# Side-chain replacements in a nanobody against spore-associated protein A

The target is spore-associated protein A from an unclassified Nonomuraea.

Target sequence: MSAKTIVAAYLLVAGTLATAAPAQAATETPQSVCGSGFRVVKDGVRTIKDRQGVELGKVFLLYNRRTGYNCVVTFRTLFDTGHAKTRMSATLTVQTTTPPLTSSKTTSGVYSRHTKPVKLFARGLCVKYSGTIQSVTPAWAGKGGRDKWGNCGR

Starting nanobody, numbered sequentially along the chain: QVQLVESGGGLVQAGGSLRLSCAASGFTVSDHNMAWYRQAPGKEREWVAAIFNSRDITRYADSVKGRFTISRDNAKNTVYLQMNSLKPEDTAVYYCNVVELLRNSPGRHYWGQGTQVTVSA

Co-folded model of the target and the binder:
Amino acid sequence: MSAKTIVAAYLLVAGTLATAAPAQAATETPQSVCGSGFRVVKDGVRTIKDRQGVELGKVFLLYNRRTGYNCVVTFRTLFDTGHAKTRMSATLTVQTTTPPLTSSKTTSGVYSRHTKPVKLFARGLCVKYSGTIQSVTPAWAGKGGRDKWGNCGR
Amino acid sequence: QVQLVESGGGLVQAGGSLRLSCAASGFTVSDHNMAWYRQAPGKEREWVAAIFNSRDITRYADSVKGRFTISRDNAKNTVYLQMNSLKPEDTAVYYCNVVELLRNSPGRHYWGQGTQVTVSA
């Protein structure tokens, strides 16, 4: 009885490891999505609101000083409507010095949290950026961004 | 520290009513967007209702519109979900949610531990 009790006690102690918290889903950031060296620029955050002023998400403009690339990404801030994914877009437009005098790139698709990043070389060039989020109903769609040239010297 | 504690779940017959409560601490409910979600066995968590800090706008999933009402009591720092005309398909664990809004990031979601609602035929 005592020998079995000692063995059972050891097995119970070994089996009672502290519960490890489940692995937390890593919270992605605009920096992690755009990649190493990107930082959000001044005037590089705009809110995407629907017609009633409800924030659906944000669109971010980032710059990598080492490479000269801008990056745009759109993130959903608020709830989905019971779906894992919603239609979202991100657009980056660069004012160039050769015809047609602009260069633009858009990513669009159905995403759970954020768009893929859009990157264009933009050292010393002005840029615009925008993002869209559409929900399960058209009334919950929104667009945000900056539709004026900015960030022109870096 | 942000905490959300749901209560008021239980067993109810179809056609009955329940009121869920979400007591919040570590933030002011009137300053934040808050929501109820639910998760039935074997299904993904789905949004049910939301109340927004902007003019107390409320929104509902189609499956509950007209039957459920979200509200808040700012003095008690509590959000409610009044559930009427309950159906067996409303059976789920119900979760309270808040989004911490951040200036330069997408924000962070916080969840309660949930309260079980079971609707018998």

All structures and outcomes here are computed predictions that no experiment has verified.

## p.Ser54Asn, p.Arg59Tyr, p.Arg103Val

The p.Ser54Asn, p.Arg59Tyr, p.Arg103Val mutant is set against the starting design, the first baseline, and its predicted binding is about the same. In CDR2, the binder's Arg59 forms a salt bridge with target Asp50. Tyr59 substitutes a hydrogen bond and keeps contact with target Gln52 and Val54, but loses target Trp140. The binder's Asn54 adds a hydrogen bond to the target's Gln52 backbone, while its position 103 stays peripheral. Gains and losses may cancel, and the baseline stays.

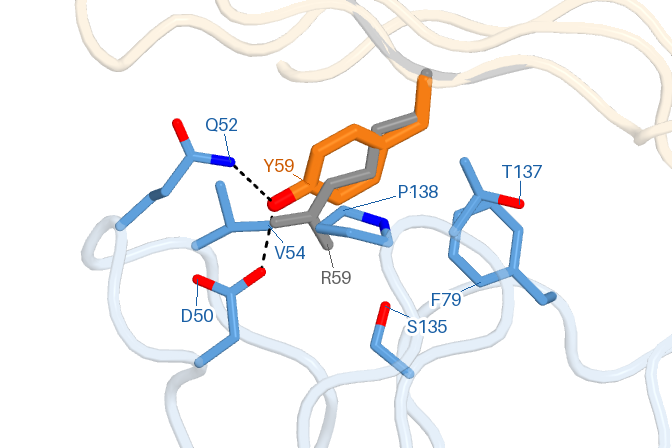
The p.Arg59Tyr site near target Asp50, Gln52 and Val54, with the old side chain gray, the new one orange and target residues blue. In every panel, a dashed line is a polar contact in that particular model; the discussion ignores those that don't recur across predictions.

## p.Ile57Leu, p.Leu102Phe, p.Pro106Thr

With p.Ile57Leu, p.Leu102Phe and p.Pro106Thr, modelled binding drops sharply. The mutant cannot be placed reliably, so only the old contacts offer clues. The binder's Ile57 rests on target Gln52 and Val54, and its Leu102 grazes target Lys58. In CDR3, Pro106 sits against target Pro30, Phe60 and Phe75. Proline stiffens a loop and offers a nonpolar ring to aromatic neighbours, which threonine may imitate poorly.

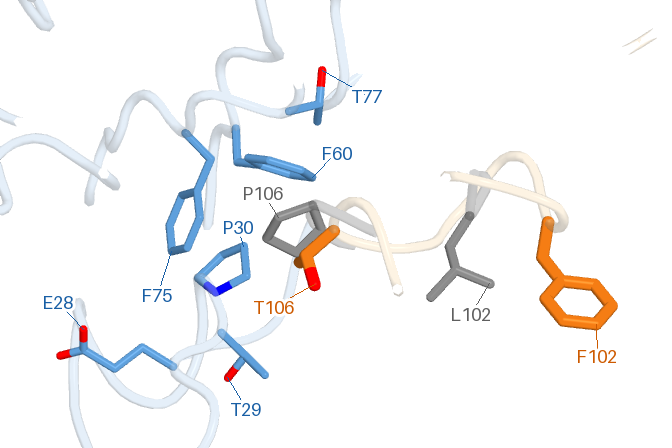
The p.Pro106Thr and p.Leu102Phe sites with target Pro30, Phe60 and Phe75.

## p.Arg103Gly, p.Ser105Asp

Introduced together, p.Arg103Gly and p.Ser105Asp are a large predicted setback for binding. No dependable pose emerges. Both original CDR3 residues only brush the target, around its Lys58, so lost contacts explain little. Glycine may loosen the loop, or aspartate may put a charge too near target Phe60.

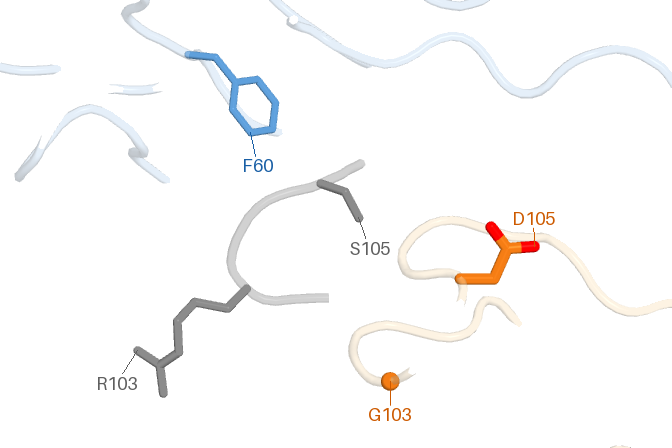
The p.Ser105Asp and p.Arg103Gly sites with target Phe60.

## p.Phe52Leu, p.Arg108Lys

Compared with the baseline, the p.Phe52Leu, p.Arg108Lys mutant is essentially indistinguishable in predicted binding. Like phenylalanine, the binder's Leu52 lies against target Val54 and Leu78, suggesting that this greasy patch does not require a ring. Neither residue at binder position 108 holds a lasting contact. The pose shifts, shedding some packing elsewhere, and the baseline is retained.

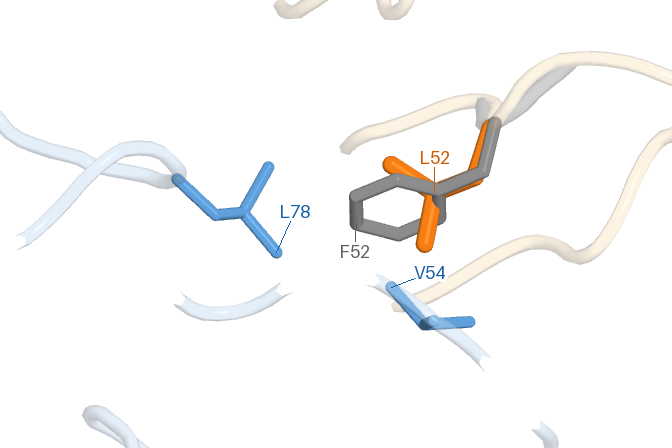
The p.Phe52Leu site with target Val54 and Leu78.

## p.Asn33Tyr, p.Asp56Asn

When p.Asn33Tyr and p.Asp56Asn are tried, modelled binding rises greatly. In CDR1, Asn33 has no stable hold on the target. Tyr33 reaches target Val54, Glu55 and Leu78 and hydrogen-bonds to the Glu55 backbone. A ring tipped with a hydroxyl suits a nonpolar surface edged by exposed backbone. Binder position 56 makes no lasting contact either way, so tyrosine is the likelier cause, although it is not tested alone. This mutant becomes the baseline.

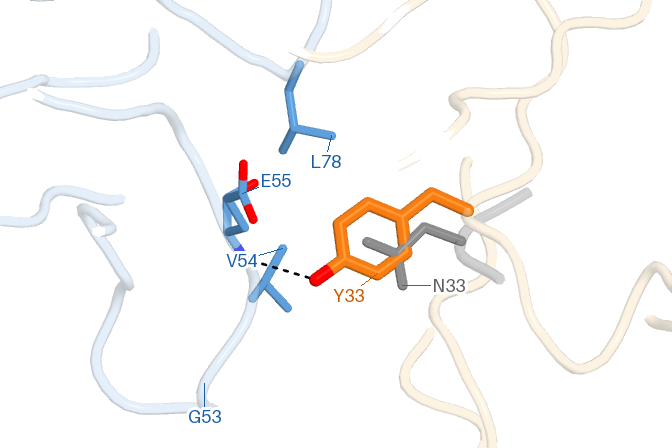
The p.Asn33Tyr site with target Val54, Glu55 and Leu78.

## p.Val99Leu, p.Gly107Lys

In this binder, p.Val99Leu with p.Gly107Lys is a major setback for predicted binding. Both CDR3 positions go from skimming target Thr77 to pressing on it. Lys107 also forms a salt bridge with target Asp80 and a hydrogen bond to the target's Arg76 backbone. However, the pose moves: the binder's Tyr33 leaves target Leu78, and its His109 loses a hydrogen bond to the target's Thr77 backbone. The added bulk may displace better interactions than it creates.

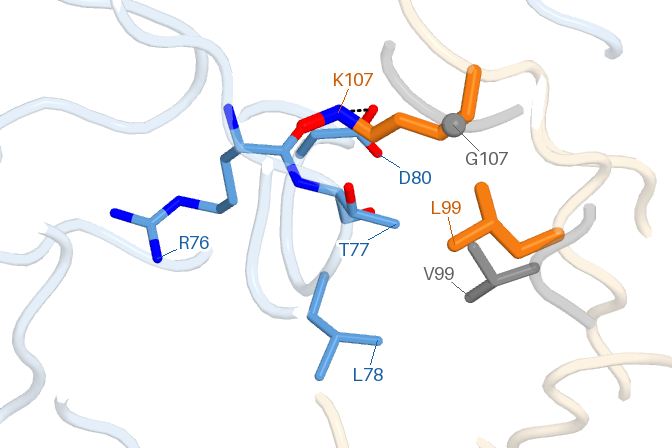
The p.Gly107Lys and p.Val99Leu sites with target Arg76, Thr77 and Asp80.

## p.Leu101Asn, p.His109Val

Set against the baseline, the p.Leu101Asn, p.His109Val mutant is far inferior in predicted binding. The binder's His109 bonds to the target's Thr77 backbone and leans on target Phe79 and Asp80. Valine, whose side chain cannot hydrogen-bond, keeps none of this. Binder position 101 remains marginal. In the shifted pose, the binder's Tyr33 gains other contacts but loses target Val54 and the Glu55 backbone, which may compound the damage.

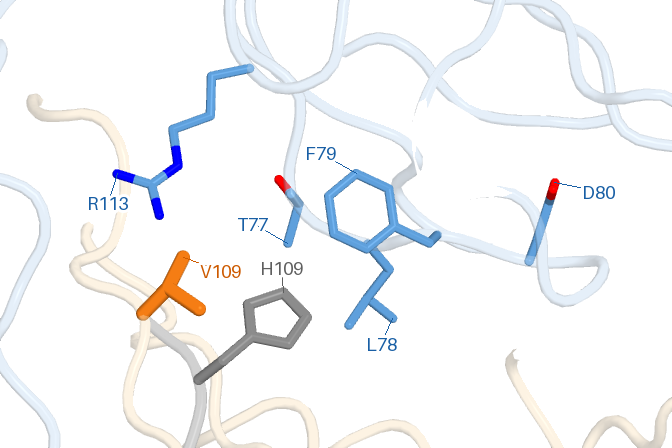
The p.His109Val site with target Thr77, Phe79 and Asp80.

## p.Arg55Gly, p.Gly107Ser, p.His109Asn

With p.Arg55Gly, p.Gly107Ser and p.His109Asn, binding rises, according to the model. The binder's Asn109 gives up histidine's hydrogen bond to the target's Thr77 backbone, but its Ser107 now supplies one and nestles against that threonine. Serine may offer a polar group without the bulk of lysine. In CDR2, Gly55 loses only a faint touch on target Gln52. The individual contributions cannot be separated, and all three replacements enter the baseline.

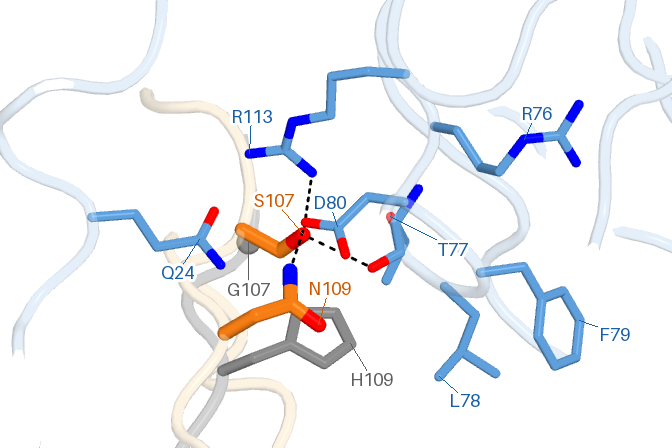
The p.His109Asn and p.Gly107Ser sites with target Gln24, Thr77 and Asp80.

## p.Ile57Pro, p.Asn109Lys

The pairing of p.Ile57Pro and p.Asn109Lys is a severe predicted setback for binding. The pose becomes uncertain. Proline may distort CDR2 where Ile57 meets target Gln52 and Val54. Lysine brings length and charge to binder position 109, where asparagine only skirts target Gln24, Thr77 and Asp80.

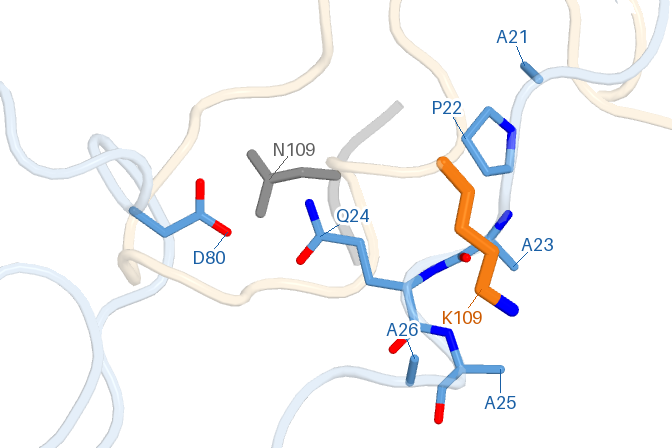
The p.Asn109Lys site with target Ala23, Gln24 and Asp80.

## p.Tyr33Trp, p.Ser107Asn

The p.Tyr33Trp, p.Ser107Asn mutant falls far below the baseline in predicted binding. It has no trustworthy placement. Both replacements enlarge binder residues that hydrogen-bond to target backbone, Tyr33 at target Glu55 and Ser107 at target Thr77. Tryptophan and asparagine can donate hydrogen bonds too, but perhaps not from the required positions.

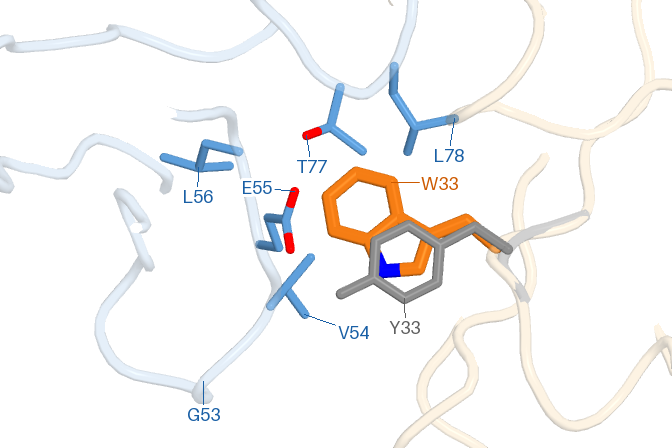
The p.Tyr33Trp site with target Val54, Glu55, Thr77 and Leu78.

## p.Arg59His, p.Asn109Arg, p.Tyr110Ile

On trying p.Arg59His, p.Asn109Arg and p.Tyr110Ile, modelled binding drops steeply. The complex is too uncertain for its contacts to be read. Histidine, short and mostly neutral, may not span the distance from binder position 59 to target Asp50 and Gln52 as arginine and tyrosine do. In CDR3, Arg109 enlarges a lightly engaged residue, and Ile110 removes a ring that rests on target Ala23.

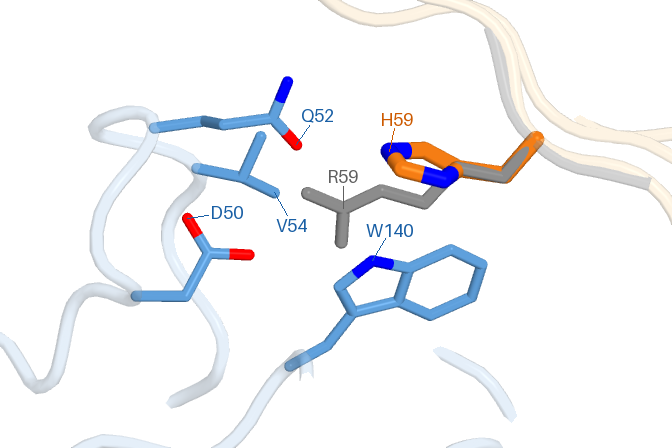
The p.Arg59His site with target Asp50, Gln52, Val54 and Trp140.

## p.Ile57Thr, p.Pro106Ile, p.Asn109Gln

Together, p.Ile57Thr, p.Pro106Ile and p.Asn109Gln are expected to impair binding greatly. No clear binding arrangement is found. The binder's Thr57 offers less nonpolar surface to target Val54, and its Gln109 lengthens a peripheral side chain. Its Ile106 is hydrophobic but lacks proline's backbone constraint, which may matter beside target Phe60 and Phe75.

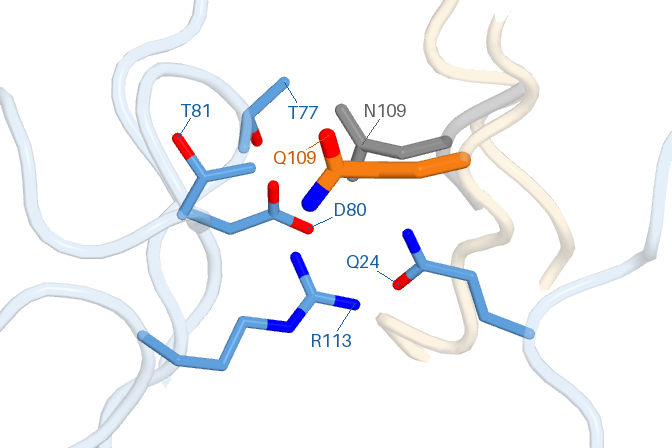
The p.Asn109Gln site with target Gln24, Thr77 and Asp80.

## p.Ile57Val, p.Ser105Asp

Against the baseline, the p.Ile57Val, p.Ser105Asp mutant is much inferior in predicted binding. Its position on the target is unresolved. Valine trims one carbon from the binder side chain facing target Gln52 and Val54. The binder's Asp105, near target Lys58 and Phe60, also appeared in an earlier poor mutant, which casts suspicion on it without isolating it.

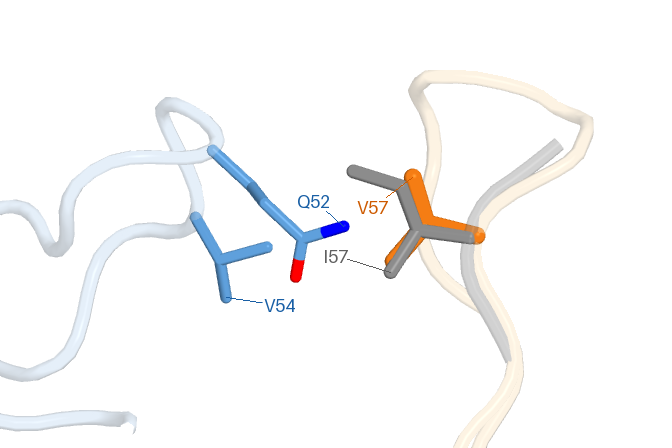
The p.Ile57Val site with target Gln52 and Val54.

## p.Leu101Phe, p.Ser107Trp

With p.Leu101Phe and p.Ser107Trp, computed binding falls heavily. The model offers no credible pose. In the baseline, the binder's Leu101 lightly touches target Glu55 and Thr77, and its Ser107 fits against that same threonine. Two added rings may crowd this spot, and tryptophan removes serine's hydroxyl.

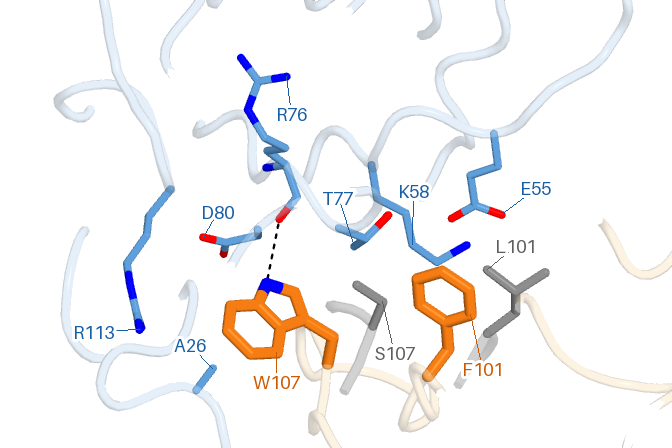
The p.Ser107Trp and p.Leu101Phe sites with target Glu55, Lys58 and Thr77.

## p.Tyr33Phe, p.Asn104Tyr, p.Ser107Arg

Introduced into the baseline, p.Tyr33Phe, p.Asn104Tyr and p.Ser107Arg are a large predicted setback for binding. The docking is unreliable. The binder's Phe33 lacks the hydroxyl that presumably bonds to the target's Glu55 backbone. Its Arg107 again puts bulk beside target Thr77, while its Tyr104 enlarges a residue that merely grazes target Val45 and Phe60.

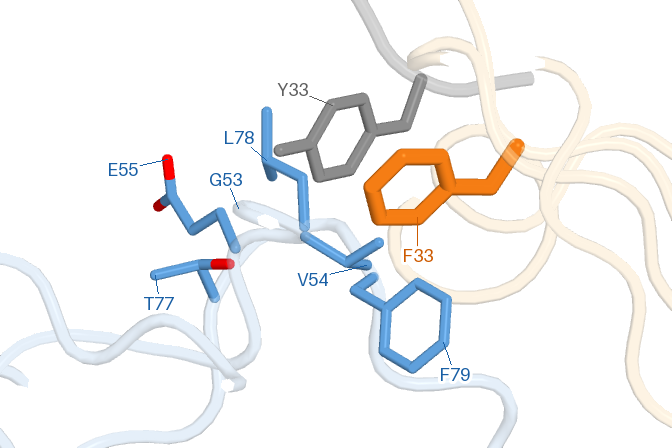
The p.Tyr33Phe site with target Val54, Glu55 and Leu78.

## p.Tyr33Phe, p.Val99Ile, p.Leu102Trp

The p.Tyr33Phe, p.Val99Ile, p.Leu102Trp mutant is predicted to bind far less well than the baseline. It has no well-defined pose. Besides removing the Tyr33 hydroxyl, it enlarges the binder's Val99, which already contacts target Thr77. The binder's Leu102 bonds through its backbone to target Lys58, and tryptophan could disturb that geometry. Any of the three may be responsible.

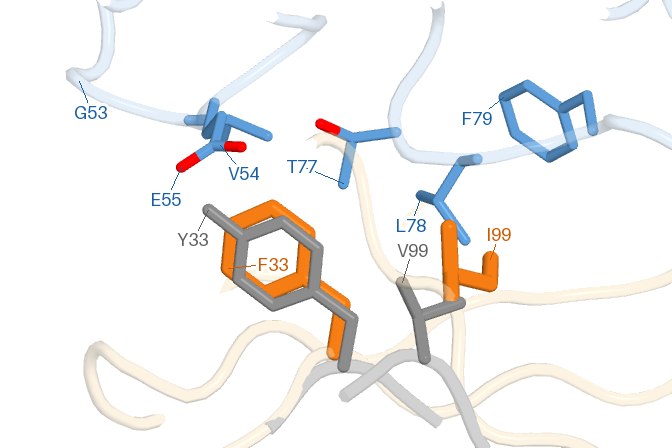
The p.Tyr33Phe and p.Val99Ile sites with target Glu55, Thr77 and Leu78.

## What the predictions favor

The best design carries p.Asn33Tyr, p.Arg55Gly, p.Asp56Asn, p.Gly107Ser and p.His109Asn. Its modelled interface is confident, and its predicted binding is far better than that of the starting nanobody.

Final sequence: QVQLVESGGGLVQAGGSLRLSCAASGFTVSDHYMAWYRQAPGKEREWVAAIFNSGNITRYADSVKGRFTISRDNAKNTVYLQMNSLKPEDTAVYYCNVVELLRNSPSRNYWGQGTQVTVSA

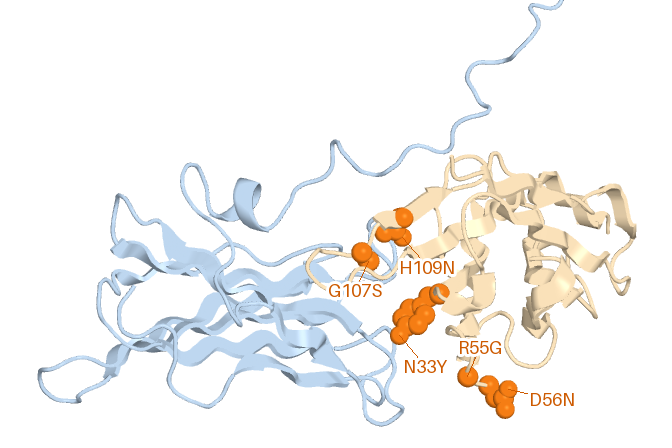
The whole final complex, with the target pale blue, the binder pale orange and side chains that differ from the start as orange spheres.

The predictions favor a binder that covers target Val54 and Leu78 while hydrogen-bonding to nearby backbone. That means tyrosine at binder position 33, reaching target Glu55, and a small polar serine at 107, reaching target Thr77. Binder position 52 suits a hydrophobe, either phenylalanine or leucine. Position 59 suits a long hydrogen-bond donor, arginine or tyrosine, facing target Asp50 and Gln52.

The binder's Ile57 and Pro106 are best kept, the latter against target Pro30, Phe60 and Phe75. Its framework also carries the interface, with Tyr37 and Trp47 on target Phe79, Arg45 on target His83 and Trp111 on target Thr81, though none of these is varied.

Because every mutant combines replacements, the cautions are inferences. The predictions disfavor extra bulk at binder positions 99, 102 and 107, aspartate at 105, phenylalanine or tryptophan at 33, and valine or long side chains in place of Asn109.